# Reading mutations in a minibinder for peptide deformylase

The target is bacterial peptide deformylase: MSLLNIRVYPDPILKEKIPESNIADEQLIKYFKIMPEIMYDNNGAGLAAPQIGIKERIITLDVGDGLLFMINPIIVEKSKEEETDEEGCLSVPGTYLDIIRSKSVTVEYYDEKLKKRSKKLKELAARAVQHEIDHLNGIIILDRVDRKTRLKAEMEYMDYIKKRY

The starting binder has 70 residues: QEFFFSDFRFTKKQPEVFLKIAFNAIKKGNTDLAERILSQLRKTDLSPEHAEALKEAVEEFEKLRRAQRQ

Backbone model:
């Protein structure tokens, strides 16, 4: 059993565009111990710092290929090829939506040792990193679907959250 | 104090992803991560194939734990 510290829709922090993190701040690496544990304990394949109330551009993800920890991640290339697949979100619990993403992306970022890295991600990892970077820009999966789909999902979500929270 | 717990997932493929994470953690000797992931999988309603894979992961985890205690 884990204590909930995940911020859920409509928490205002989920709508904020997070400013660039100061990589000279060595204290940022403390999140390398904290964020993966929260992610795993909540059955997540990814987590963005605003989801736990931290206003830093930091994400973690693990889709089975090892943990990635990224400070100031930015997509510098993405494939023209796209794929629609189902996404859920720890901050919109119980909601699953079909989301269009690029099939591969190249991400530049600073790692847990504050070293600059570049990595090409594909398939589920590409989807996960695009999802988590959206959180840094105040974008959630409800923002990635058309209005009719969003309204239906919001109605179902509010009913779901009312019964559990 | 209300406890709430929900099986929140990035994708409905969470059992497959978490099984991959578990086997990778075991392979690398990361017993803390392996134990954490296996605990979550035990709480998950698994297909017969995933349940069998979980049994295998638990057996490999126990071998790892015994080896590390010696």
């Amino acid at each position: 059993m884990s204590l909930l510290n995940i911020r859920v829709y409509p928490d205002p922090i989920l709508k904020e565009k997070i400013p660039e993190s100061n990589i000279a701040d060595e204290q940022l690496i403390k999140y390398f111990k904290i964020m993966p544990e929260i992610m795993y304990d909540n059955n997540g394949a990814g987590l963005a710092a605003p989801q736990i109330g931290i206003k830093e551009r930091i994400i973690t993800l693990d889709v089975g290929d090892g943990l990635l920890f990224m400070i100031n991640p930015i997509i510098v290339e993405k494939s023209k090829e796209e794929e629609t697949d189902e996404e859920g979100c720890l901050s919109v619990p119980g909601t699953y939506l079909d989301i269009i993403r690029s099939k591969s992306v190249t991400v530049e970022y600073y790692d847990e040792k504050l070293k600059k890295r570049s990595k090409k991600l594909k398939e589920l990892a590409a989807r996960a990193v695009q999802h988590e970077i959206d959180h840094l820009n105040g974008i959630i999966i409800l923002d990635r679907v058309d209005r009719k789909t969003r309204l239906k999902a919001e109605m179902e979500y509010m009913d779901y959250i009312k019964k559990r929270y | 104090q209300e406890f709430f717990f929900s099986d929140f997932r990035f994708t409905k493929k969470q059992p497959e992803v978490f099984l991959k994470i578990a086997f990778n953690a075991i392979k690398k000797g990361n017993t803390d991560l392996a134990e954490r992931i296996l605990s979550q999988l035990r709480k998950t309603d698994l297909s017969p194939e995933h349940a069998e894979a979980l049994k295998e992961a638990v057996e490999e985890f126990e071998k790892l734990r015994r080896a590390q205690r010696q």

The binder's opening loop lies along the target's E86–L90 stretch, with binder F10 among target A45, E87, L124, R127, A128 and H131. Two binder helices cover target Y40–G44 and D62–D65. All structures and outcomes here come from prediction, and no binding was measured.

## Design 1

What follows from F to D at position 4, D to H at 7 and K to Q at 28?

The design is predicted to improve binding and becomes the running best. Binder position 4 loses a faint contact with target R164, H7 only brushes target N43 and Y96, and position 28 stays off the interface. These contacts explain little. The gain may come from the binder resettling, which brings its Q1 against target Y165 and its F5 against target I6 and N42.

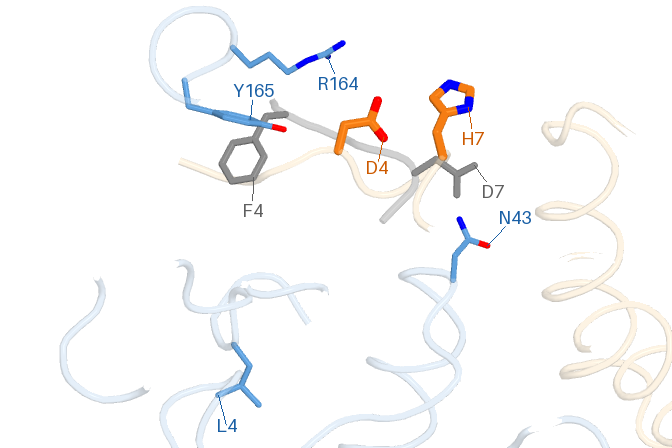
Mutations at binder positions 4 and 7 near target N43, R164 and Y165, with old side chains gray, new ones orange and target residues blue. Throughout, dashed lines are the polar contacts of just the one model drawn; some don't hold up in repeat predictions, and the text doesn't count them.

## Design 2

How does the binder fare with F to Y at position 3, K to M at 12, K to L at 20 and Q to M at 40?

It scores far below the running best, with no reliable placement on the target. Binder F3 had rested against target V8, I161 and Y165, and binder Q40 had hydrogen-bonded to target N43 and the D41 backbone. Methionine cannot supply those bonds, though any of the four mutations could be responsible.

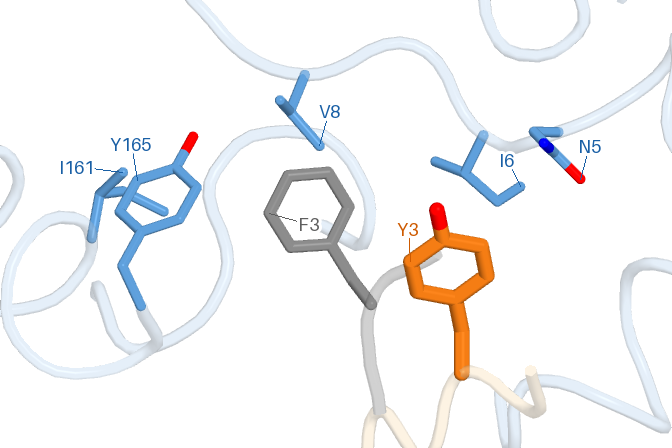
F to Y at binder position 3, near target V8, I161 and Y165.

## Design 3

What about R to Q at position 36 with I to L at 37?

Predicted binding is sharply reduced, and the arrangement of the complex becomes uncertain. Binder R36 had formed a salt bridge with target D41, while binder I37 lay against target Y40. Losing the charge is a plausible cause, but leucine's different branching may also matter.

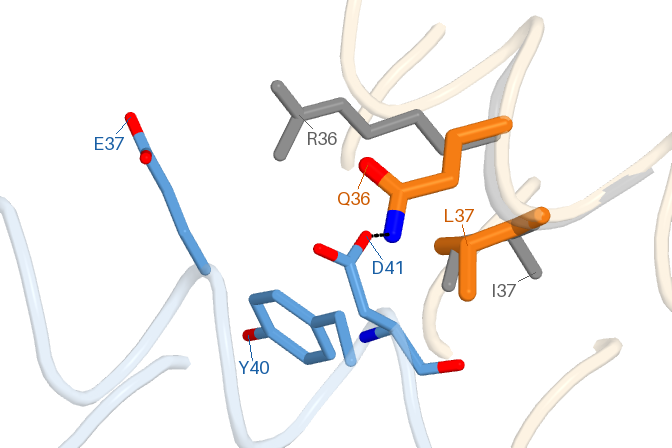
Mutations at binder positions 36 and 37, beside target E37, Y40 and D41.

## Design 4

What happens with F to E at position 3, F to G at 8 and T to R at 11?

Predicted binding is about unchanged, so the running best stays. Binder position 3 lets go of the target, and position 8 gives up its close fit against target G44, C89 and L90. Binder R11 trades target L124 for a salt bridge with E86 and contact with Y96, while binder R9 gains backbone hydrogen bonds. Gains and losses may cancel.

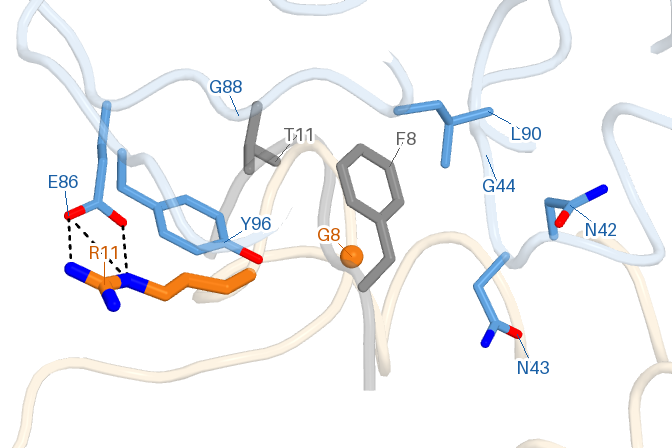
Mutations at binder positions 8 and 11, with target N43, E86, L90 and Y96.

## Design 5

Where do D to S at position 4, F to Y at 10 and V to L at 17 lead?

The set is predicted to impair binding severely. Binder L17 reaches target A45 and L124 as well as V63, but binder Y10 loses the whole pocket F10 occupied, including a backbone hydrogen bond to target G88. The added hydroxyl may not suit that space. Position 4 remains out of contact.

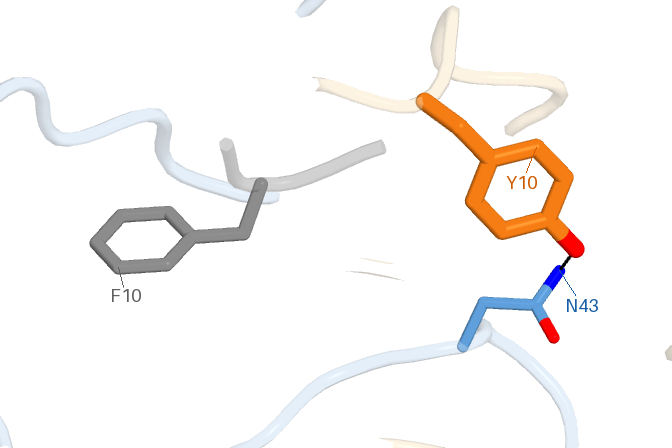
F to Y at binder position 10, with target N43 and the old binder overlaid on the new pose.

## Design 6

What comes of Q to H at position 1, F to Y at 3, K to F at 12 and R to Q at 36?

This design scores far below the running best and cannot be placed with confidence. The mutations disturb contacts with target V8, I161, Y165, E86 and D41. Those at positions 3 and 36 each appeared in an earlier steep decline, but neither is isolated.

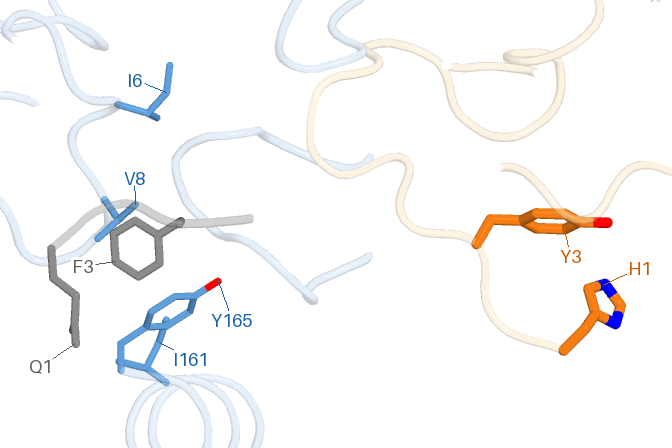
Mutations at binder positions 1 and 3, overlaid on the earlier pose near target V8, I161 and Y165.

## Design 7

How do R to K at position 9, R to Q at 36 and Q to M at 40 play out?

Predicted binding is greatly reduced. The binder moves, and its position 9 exchanges a hydrogen bond with target Y96 for one with G88. Binder Q36 bonds to the target's Y40 backbone but loses the D41 salt bridge, and binder M40 touches target N43 without hydrogen bonding. The second helix's polar contacts probably matter.

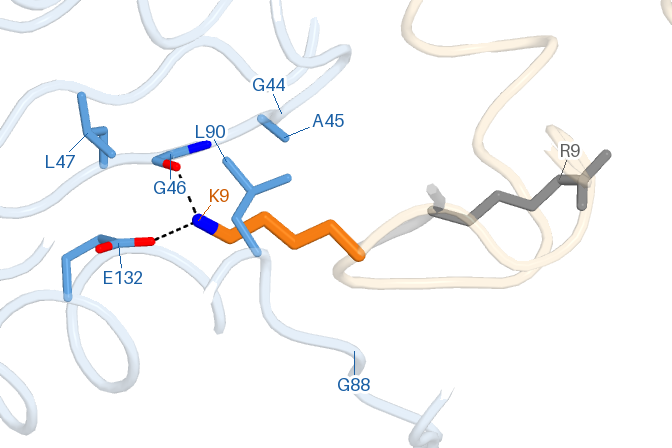
R to K at binder position 9, near target G46, G88 and L90.

## Design 8

What is the effect of E to P at position 2, F to D at 3, F to G at 8 and K to F at 20?

The design scores far below the running best, and no dependable complex emerges. Binder positions 3 and 8 lose their rings, but similar losses were tolerated in design 4. The difference could lie in proline's rigidity, a bulky ring beside target G64, or the absence of R11.

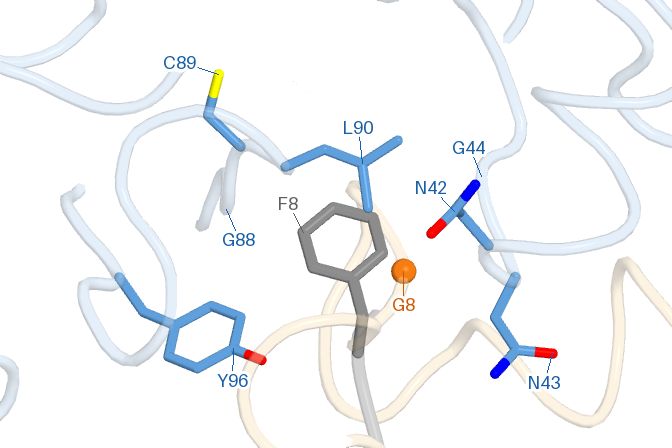
F to G at binder position 8, among target N43, G44, C89 and L90.

## Design 9

What do F to G at position 8 and F to N at 18 bring?

Predicted binding is improved, making this the running best. Binder N18 hydrogen-bonds to target N43, which F18 merely leaned against, and binder K12 gains a salt bridge with target E86. G8 gives up the ring's contacts, and binder F5 also disengages. A polar partner for N43 and a more flexible loop could both contribute.

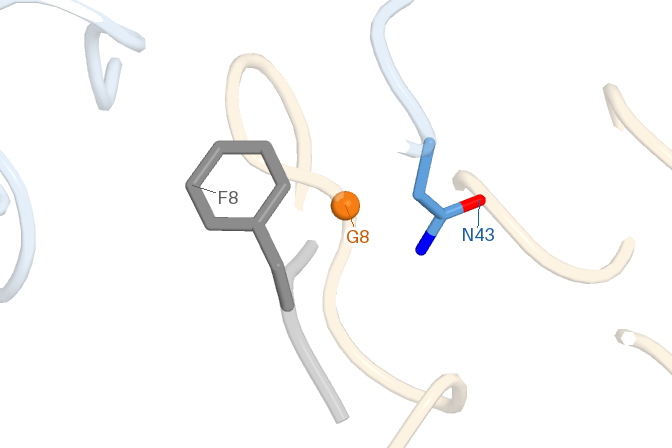
F to G at binder position 8, with target N43 and the old binder overlaid on the new pose.

## Design 10

How does the binder respond to F to T at position 5, Q to R at 14, I to L at 21 and N to L at 24?

Together they are predicted to impair binding heavily, leaving its position unresolved. Binder Q14 had met target N43, I21 had fitted against target Y40 and D62, and N24 had hydrogen-bonded to the target's G64 backbone. Leucine's side chain cannot make that bond, and the first helix's fit may suffer more broadly.

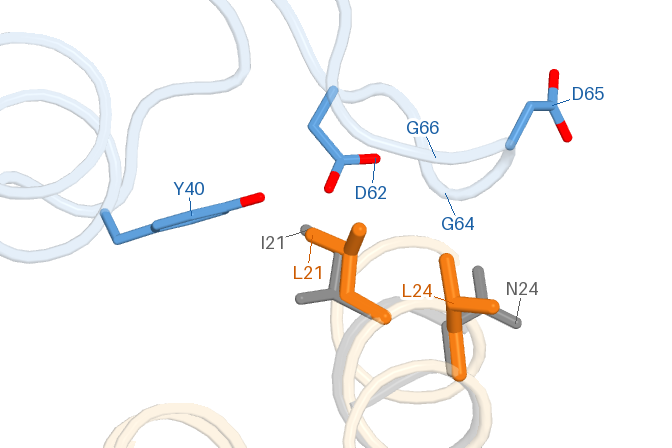
Mutations at binder positions 21 and 24, overlaid on the earlier pose near target Y40, D62 and G64.

## Design 11

What changes with R to L at position 9 and T to M at 44?

Predicted binding is essentially unchanged, and neither mutation is kept. Binder R9 had only grazed the target, whereas L9 settles against target E87, A128 and H131 and bonds to the G88 backbone. Binder F10 gives up E87, A128 and that bond, so this looks like an exchange of occupants. Binder M44 only skims target N43.

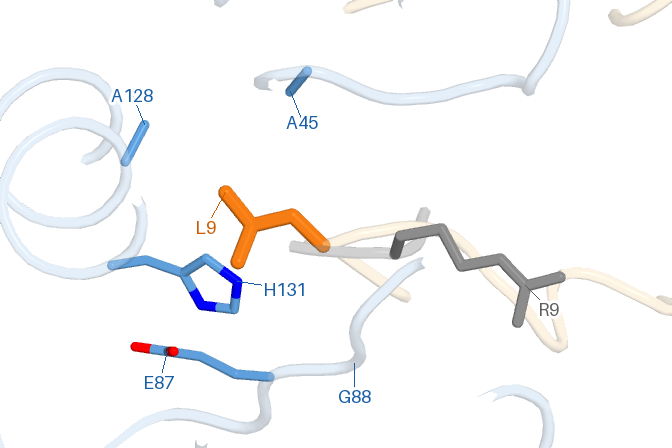
R to L at binder position 9, with target E87, A128 and H131 and the old binder overlaid on the new pose.

## Design 12

What results from F to L at position 10, K to S at 12, Q to S at 14 and N to Q at 24?

The design scores far below the running best, without a trustworthy binding arrangement. Leucine may underfill the pocket of binder F10, and the short serines probably cannot reach target E86 and N43. Glutamine could also misplace the hydrogen bond to target G64.

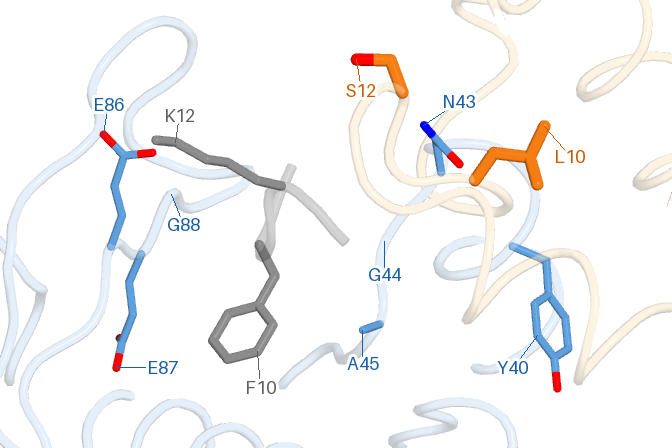
Mutations at binder positions 10 and 12, overlaid on the earlier pose near target A45, E86 and E87.

## Design 13

What about F to H at position 5, F to Y at 10, I to F at 21 and L to M at 33?

Predicted binding is drastically reduced, and the binder's placement is uncertain. Tyrosine again replaces the pocket's phenylalanine, echoing design 5. However, binder I21 and L33 had both touched target Y40, so reshaping that contact is another possible cause.

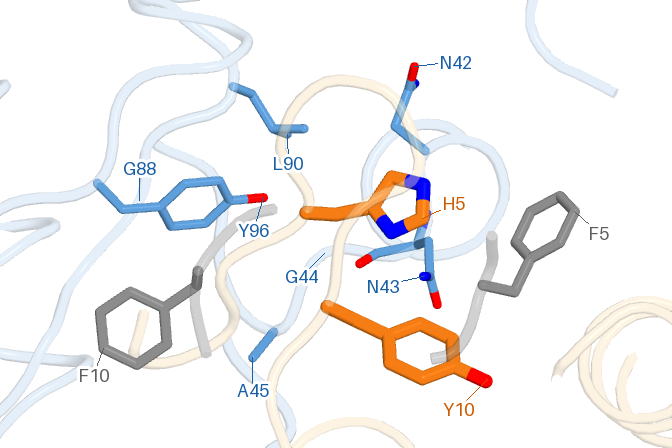
Mutations at binder positions 5 and 10, overlaid on the earlier pose near target N42, A45 and G88.

## Design 14

How do F to Q at position 10 and N to M at 24 fare?

The pair is predicted to impair binding greatly. Binder Q10 leaves the pocket, M24 loses the hydrogen bond to target G64, and the repositioned binder drops its salt bridge with target E86. Every replacement of F10 so far accompanies a large decline, suggesting that the pocket prefers a nonpolar ring.

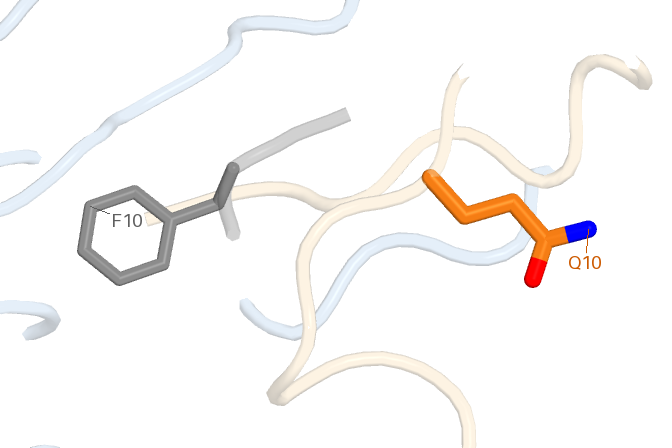
F to Q at binder position 10, with the old binder overlaid on the new pose and no target residue near enough to draw.

## Design 15

What follows from R to L at position 9, T to R at 11, V to I at 17 and R to K at 36?

The design scores above the running best and replaces it. Binder L9 again takes over target E87, H131 and the G88 backbone bond from F10. Binder R11 leaves target L124 for a salt bridge with E86 and contact with Y96, while the larger binder I17 covers L124 as well as V63. Binder K36 drops the bridge to target E37, keeps the one to D41 and touches Y40. L9 and R11 each appeared in a neutral design, so the benefit may depend on the combination or on the other two mutations.

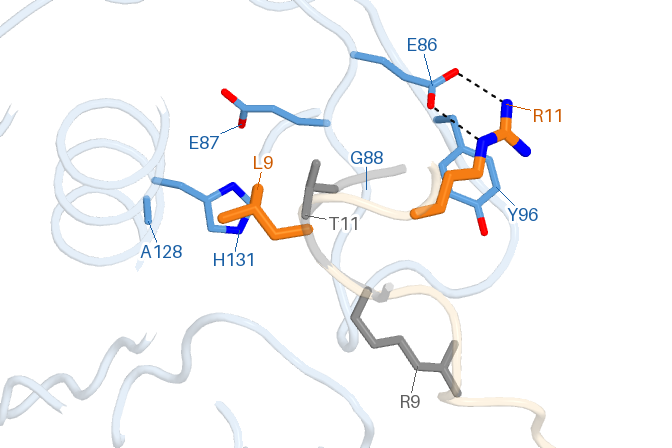
Mutations at binder positions 9 and 11, with target E86, Y96 and H131 and the old binder overlaid on the new pose.

## Design 16

What happens with F to V at position 3, S to E at 6, I to F at 21 and L to I at 33?

Predicted binding is much reduced. Binder V3 loses target P93, I161 and Y165, and position 6 switches its backbone hydrogen bond from target N43 to Y96. Binder F21 still meets target Y40, but binder positions 33, 36 and 37 all lose it. The larger ring may push the second helix away.

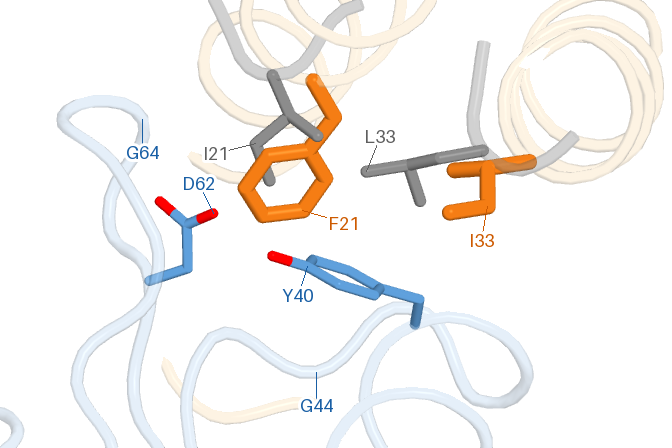
Mutations at binder positions 21 and 33, near target Y40, D62 and G64.

## What the target wants

Design 15 is the overall best and scores far above the start, with a confidently predicted interface. It carries the mutations of designs 1, 9 and 15: QEFDFSHGLFRKKQPEINLKIAFNAIKQGNTDLAEKILSQLRKTDLSPEHAEALKEAVEEFEKLRRAQRQ

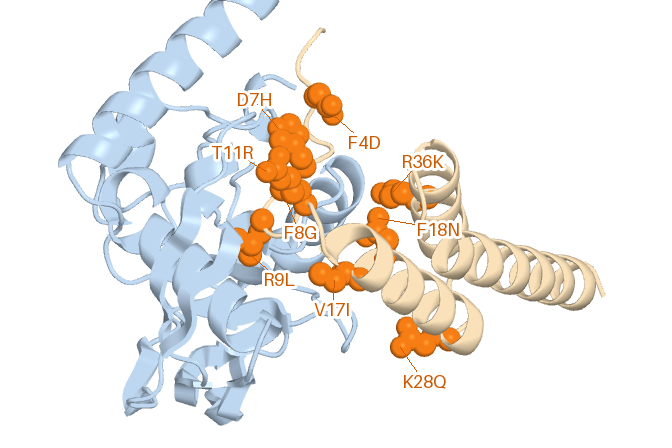
The final complex, with the target pale blue, the binder pale orange and side chains that differ from the start as orange spheres.

The predictions favor nonpolar side chains at binder positions 9 and 10: leucine against target A128 and H131, and phenylalanine against target A45, L124 and R127. Aliphatic residues suit binder position 17, over target V63 and L124, and positions 21, 33 and 37, around target Y40. Binder F3 and F5 add contacts with target I161, Y165 and L90, while position 8 needs no ring.

Positive charges at binder positions 11, 13 and 36 match target E86, D85 and D41. Amides at binder positions 14, 18 and 40 surround target N43, and binder N24 bonds to the target's G64 backbone.

The predictions argue against replacing binder F10 or I21, neutralizing position 36, or making positions 24 and 40 nonpolar. Since every such mutation came with others, these cautions remain inferences.